# Nanobody design review: an ANTAR domain-containing protein

An aspartate set among exposed leucines marks this largely helical site on the target, an ANTAR domain-containing protein from Rhodospirillales. All structures here are models, so every effect on binding is a prediction, not a measurement.

Target sequence: MPVDPAQVFRTATDLLRRHGRLAVELAEEEVQSVARAGDLPALDLALLVLTEIERHQGRSSTPVT

Starting nanobody: QVQLVESGGGVVQPGRSLRLSCAASGFTSGIIYMGWYRQAPGKQRELVARIYFRVPQTNYADSVKGRFTISRDNSKNTMYLQMNSLKPEDTAVYYCAAYVPLLLAGGSDHWGQGTQVTVSS

The predicted pose of the binder on its target:
């Protein structure tokens, strides 16, 4: 069940390095592709990669206090 | 504070239905999936059903396919398990779980307290 955090980090970092601001779109396309294939382990990885890229590009709120 | 609160468990006769609810709160980033797991006495906890939040994907244990349906209500941040045609073998503590991203690029499970479902005549 647990996805390897290092794999998530490497994949997200590679997409960001190679594609910059387009990394989110590419990660979204990968999510759709693996979902269509029904590959649930790949889907878990793809979703974590997408979430990491979204976090990096400032898509999360930061709590104040 | 992340919180998962189950409800809807009870004692029912075979062939009847129950609906479990799980209210999720405190999640600020994207939930990957939520699911129901169950544990009968003397057995290991097993996946019952899972629903993904970012894609229209669900997954069911073979033993419940066609009888149980997992769903969610985005407006209430609540997940449900409709359990039809209940059998004594479905007797277990049912746990709500959520799989969410961690700061270090992995995922982690969060668990509710469990709700008892007992199917007996």
């Amino acid at each position: 069940m647990p996805v390897d955090p290092a794999q998530v980090f490497r994949t997200a970092t590679d997409l960001l390095r190679r594609h910059g601001r387009l990394a989110v779109e590419l990660a979204e396309e990968e999510v759709q592709s693996v979902a269509r294939a029904g590959d649930l382990p790949a889907l878990d990885l793809a979703l974590l990669v997408l979430t990491e890229i979204e976090r990096h590009q400032g898509r999360s709120s930061t709590p104040v206090t | 504070q992340v919180q998962l609160v189950e409800s809807g468990g009870g004692v029912v006769q075979p062939g009847r239905s129950l609906r479990l609810s799980c209210a999720a709160s405190g999640f600020t980033s994207g939930i990957i999936y939520m699911g129901w797991y169950r544990q009968a006495p003397g057995k290991q906890r097993e996946l019952v059903a899972r629903i993904y939040f970012r894609v229209p994907q669900t997954n069911y244990a073979d033993s419940v396919k066609g009888r149980f349906t997992i769903s969610r209500d985005n407006s209430k941040n609540t997940m449900y398990l409709q359990m039809n045609s209940l059998k004594p073998e479905d007797t277990a503590v049912y746990y709500c779980a959520a799989y969410v991203p961690l700061l270090l690029a992995g995922g982690s499970d969060h668990w509710g307290q469990g709700t008892q479902v007992t199917v007996s005549s």

Numbering is sequential along each chain, with no antibody scheme. The aspartate, target D44, hydrogen-bonds to binder Y52 in CDR2. That loop also covers target L40, L43 and L47, while CDR1 meets L47 and L48, and CDR3 reaches V8, F9, L48 and T51. Each round makes a substitution in the incumbent, the best design so far, and is judged against it.

## 1. L103G

Binder L103, in CDR3, only grazes target E52. Replacing it with glycine leaves predicted affinity essentially unchanged, and the starting design stays. G103 brushes target R55, and the leucine side chain appears to contribute little in this setting.

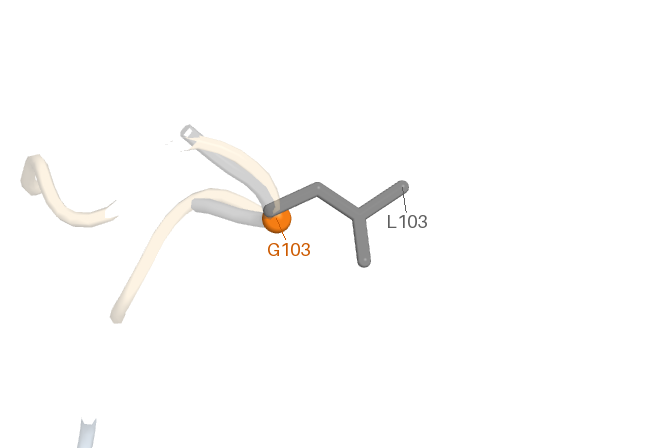
L103G, with no target residue near enough to draw; close-ups show the old side chain in gray, the new in orange and target residues in blue. These views use one predicted model apiece and draw its polar contacts as dashes; some don't hold up in repeat predictions, and the text doesn't count them.

## 2. R54Y

Tyrosine replaces CDR2's R54, which lies against target L47 and forms a salt bridge with target E54. Predicted affinity decreases sharply, so arginine stays. The variant has no reliable bound model. Tyrosine cannot supply the positive charge, making the lost salt bridge a likely cause.

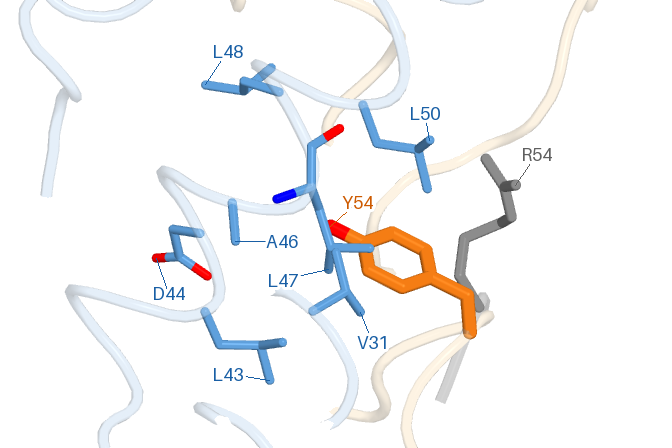
R54Y laid onto the incumbent's pose, with target residues including L43, D44, L47 and L50.

## 3. P101F

CDR3's P101, resting on target L48 and T51, becomes phenylalanine. This is expected to reduce affinity greatly and is dropped. The modeled complex is too uncertain to show why, but added hydrophobic bulk alone seems insufficient here.

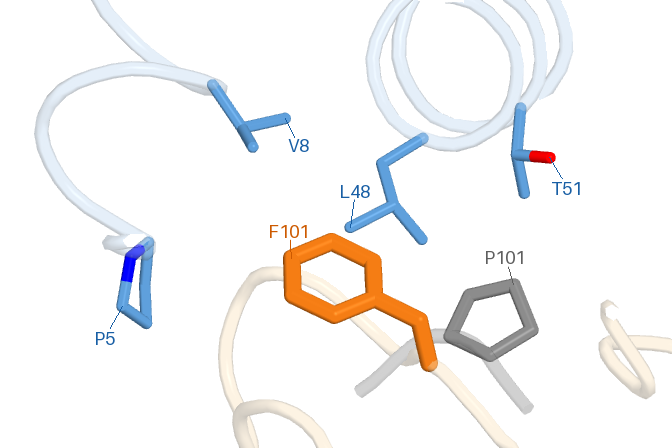
P101F with target P5, V8, L48 and T51.

## 4. L104G

Glycine replaces L104, a CDR3 residue in faint contact with target P5. Predicted affinity increases, and the variant becomes the incumbent. G104 only skims target F9, E52 and R55, so the benefit may come from shedding bulk or letting the loop bend more freely.

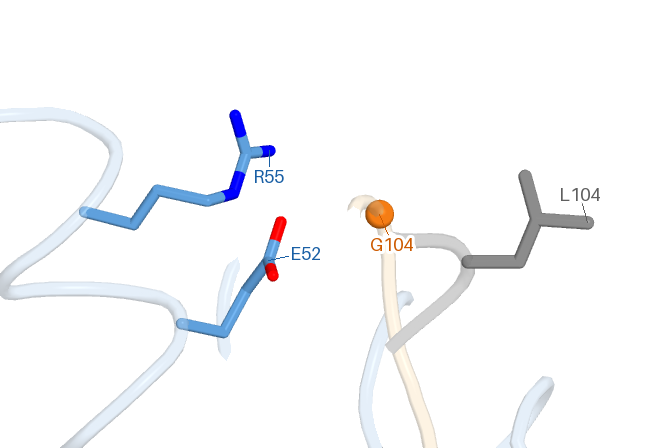
L104G with target E52 and R55.

## 5. P101E

Binder P101, which now rests on target T51, changes to glutamate. The substitution is expected to reduce affinity and is not kept. E101 meets target L48, T51 and E52 and makes a salt bridge and a backbone hydrogen bond to R55. Repulsion from nearby target E52 may outweigh these gains, and binder N59 also loses contact with target L40.

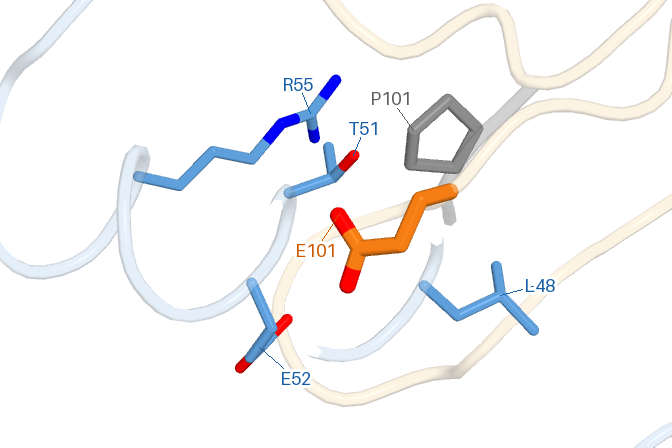
P101E with target L48, T51, E52 and R55.

## 6. G107D

This round puts aspartate at CDR3's G107, which lightly touches target L48. Predicted affinity decreases, and glycine remains. D107 merely grazes target P2, so it probably restricts the loop while adding a charge with no partner.

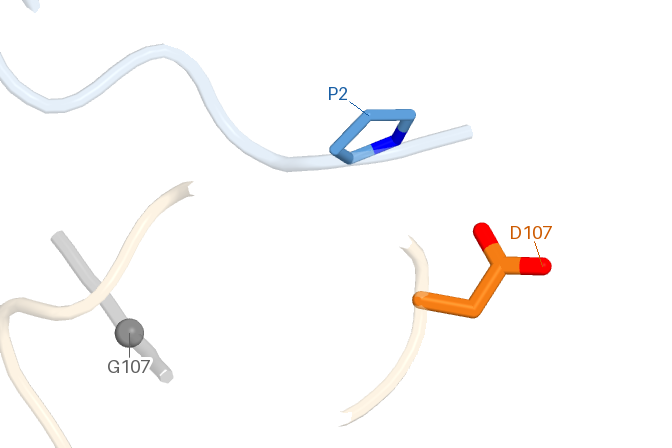
G107D near target P2, with the old binder laid onto the new pose.

## 7. Y52N

Binder Y52 lies across target L40, L43 and L47 and hydrogen-bonds to D44. With asparagine in its place, predicted affinity decreases steeply, and the incumbent stands. No dependable pose emerges. Asparagine can form hydrogen bonds, but is probably too short and polar to reach the aspartate while covering the leucines.

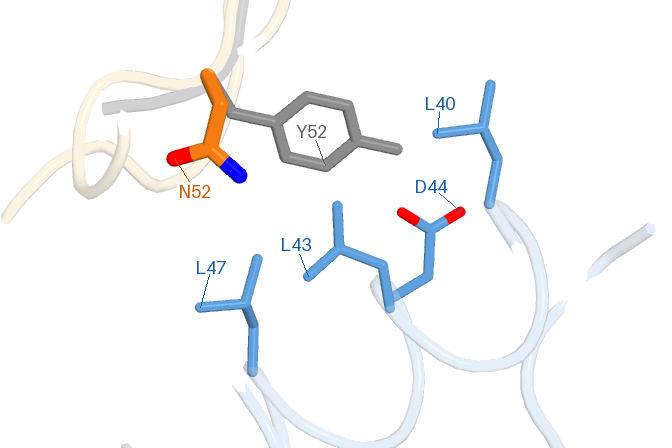
Y52N laid onto the incumbent's pose, with target L40, L43, D44 and L47.

## 8. P101Y

Tyrosine takes the place of binder P101, which sits against target T51. The change is expected to enhance affinity and joins L104G in the incumbent. Y101 contacts target L48, T51, E52 and R55 and hydrogen-bonds to E52. It plausibly suits this mixed surface because the ring covers nonpolar atoms while the hydroxyl donates to the carboxylate that glutamate would repel.

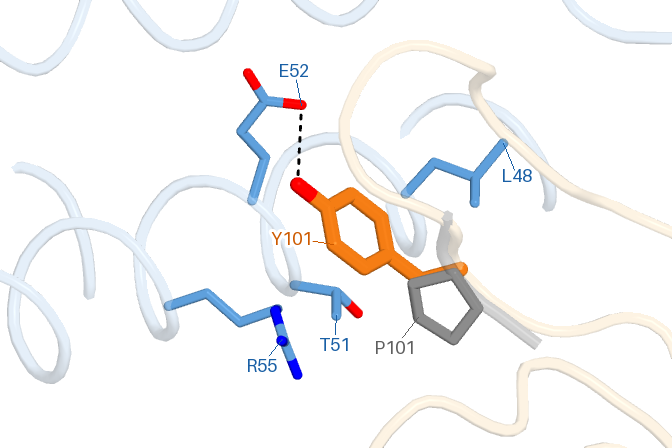
P101Y with target L48, T51, E52 and R55.

## 9. G107P

Binder G107, still just brushing target L48, becomes proline. A large decrease in predicted affinity rules the substitution out. P107 settles against target P5 and L48, and binder Y33 gains contact with target D44, but binder Y101 no longer leans on target R55. Proline's rigid backbone may distort CDR3 at a cost the new contacts cannot repay.

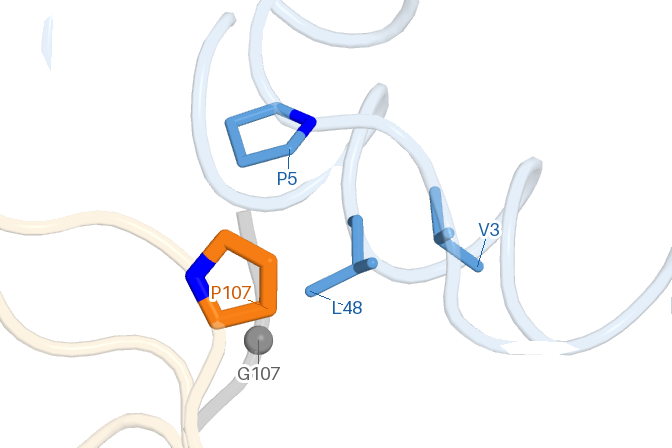
G107P with target V3, P5 and L48.

## 10. G106S

Serine replaces CDR3's G106, which skims target P5, V8 and L48. Predicted affinity decreases, leaving the incumbent in place. S106 grazes target P5 and L48, binder Y101 gains a hydrogen bond to target R55, and binder A105 gains contact with target V8 and F9. These contacts do not explain the decrease; the backbone may simply prefer glycine.

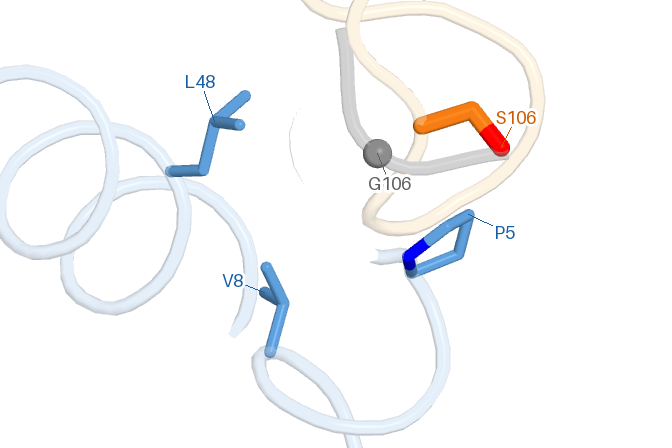
G106S with target P5, V8 and L48.

## 11. Y52L

Leucine is tried at binder Y52, the partner of target D44, L40, L43 and L47. It is expected to reduce affinity severely and is discarded. The variant cannot be placed with confidence. Leucine is hydrophobic but lacks both ring and hydroxyl, suggesting that nonpolar character alone is not enough.

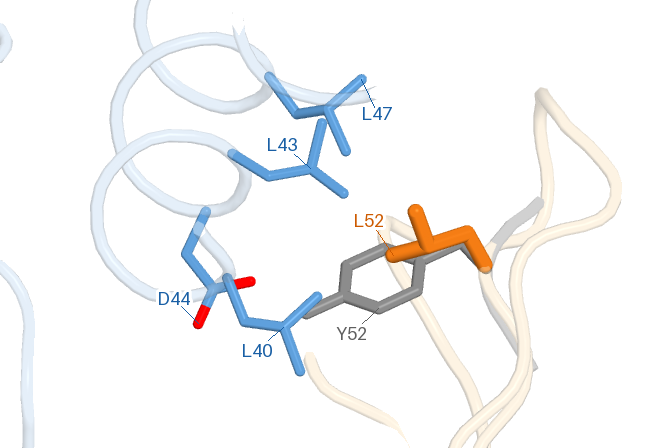
Y52L laid onto the incumbent's pose, with target L40, L43, D44 and L47.

## 12. Y52R

Arginine replaces the same tyrosine, which spans the target's leucines and bonds to its D44. Predicted affinity decreases greatly, so tyrosine is retained. Again there is no trustworthy pose. Arginine could in principle pair with the aspartate, but its flexible, charged side chain probably fits the surrounding leucines poorly.

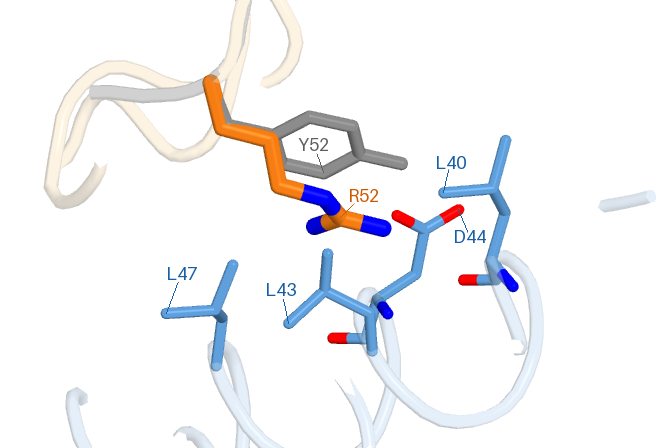
Y52R laid onto the incumbent's pose, with target L40, L43, D44 and L47.

## 13. Y101F

Binder Y101 touches target L48, T51, E52 and R55, with a hydrogen bond to E52. Phenylalanine removes only its hydroxyl. Predicted affinity decreases sharply, and the incumbent holds. As in round 3, phenylalanine gives no reliable complex. This comparison isolates the hydroxyl, whose value likely lies in its bond to target E52.

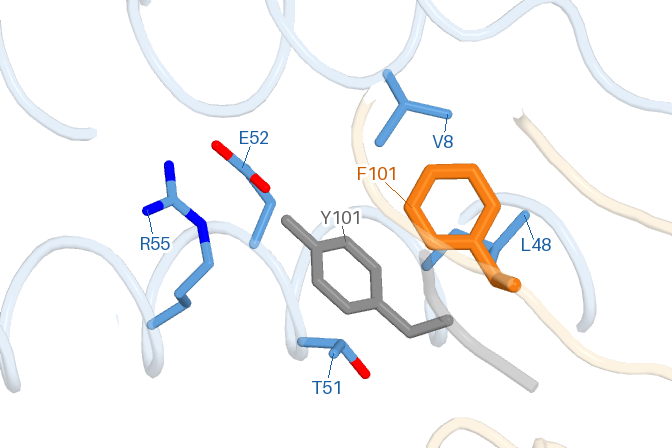
Y101F with target V8, L48, T51, E52 and R55.

## 14. G104S

Binder G104, now in light contact with target P5, changes to serine. This is expected to reduce affinity greatly, so glycine stays. S104 makes the same faint contact, which leaves the result unexplained. Since glycine outperforms both leucine and serine here, the loop may need a conformation that side chains hinder.

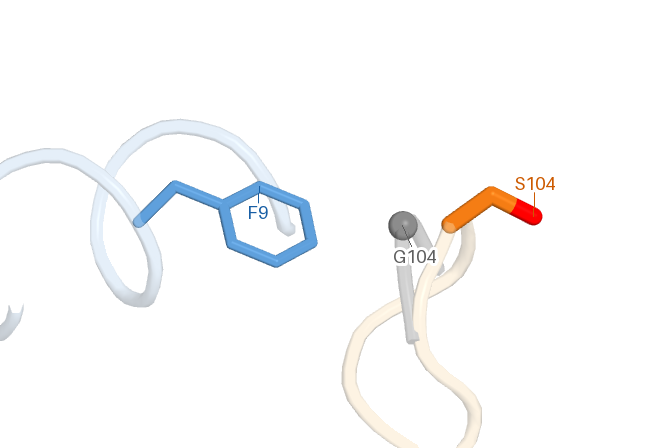
G104S with target F9.

## 15. G106L

This round places leucine at binder G106, on the fringe of target P5, V8 and L48. Predicted affinity decreases, and the variant is set aside. L106 rests on target P5, while binder A105 gains contact with target V8 and F9. Polar and nonpolar replacements both fall short, which suggests that loop geometry matters more than side-chain chemistry.

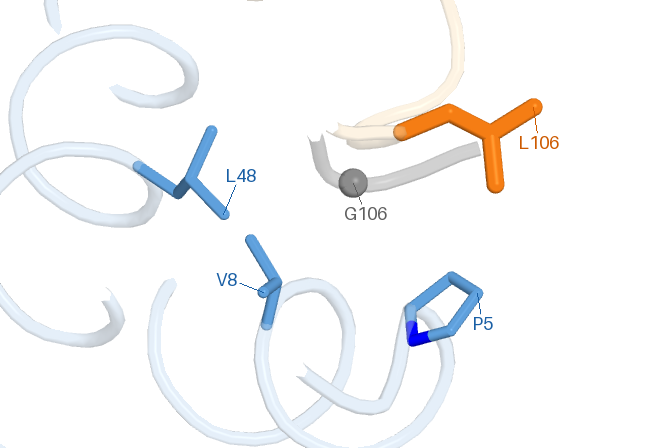
G106L with target P5, V8 and L48.

## 16. Q57V

Valine replaces CDR2's Q57, which lies against target L40 and L43. Predicted affinity increases, and the substitution is carried forward. V57 keeps only the contact with target L43. A compact nonpolar side chain may suit this leucine patch better than a flexible amide that gives up water to sit there.

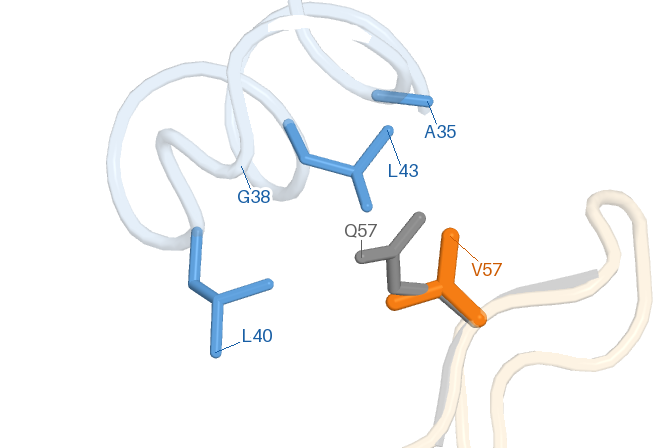
Q57V with target A35, G38, L40 and L43.

## What the target wants

The best design combines L104G, P101Y and Q57V. Its predicted affinity is far above that of the start, and its interface is modeled with confidence.

Final nanobody: QVQLVESGGGVVQPGRSLRLSCAASGFTSGIIYMGWYRQAPGKQRELVARIYFRVPVTNYADSVKGRFTISRDNSKNTMYLQMNSLKPEDTAVYYCAAYVYLLGAGGSDHWGQGTQVTVSS

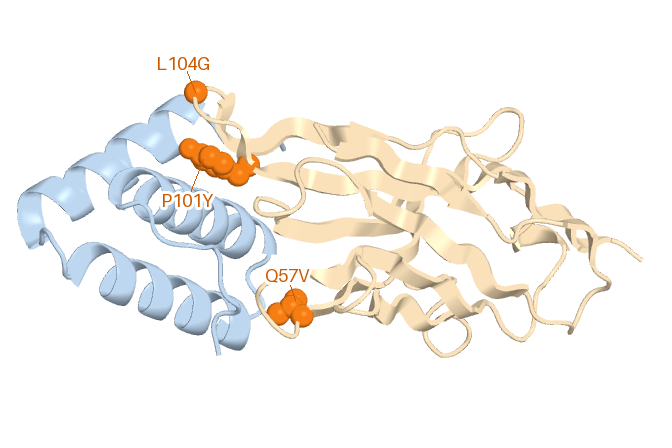
The final complex, with the target in pale blue, the binder in pale orange and side chains that differ from the start as orange spheres.

The predictions favor tyrosines at binder positions 52 and 101, each covering leucine surface while hydrogen-bonding to a target carboxylate, D44 and E52 respectively. They also favor keeping binder R54, which pairs with target E54 and, in the final model, contacts target L47, L50 and S61 and hydrogen-bonds to the backbone of T62 and V64.

Around these anchors, valine is preferred to glutamine at binder position 57, beside target L43. Binder I32, Y33, V55, N59 and Y99 add contacts but remain untested. Binder L103 ends up against target R55, although it appears dispensable in the starting design.

In CDR3, the models favor glycine at 104, 106 and 107, even where a side chain would add contacts. They argue against stiffening or enlarging that stretch, placing a negative charge beside target E52, or trading either anchoring tyrosine for a residue that offers only part of its chemistry.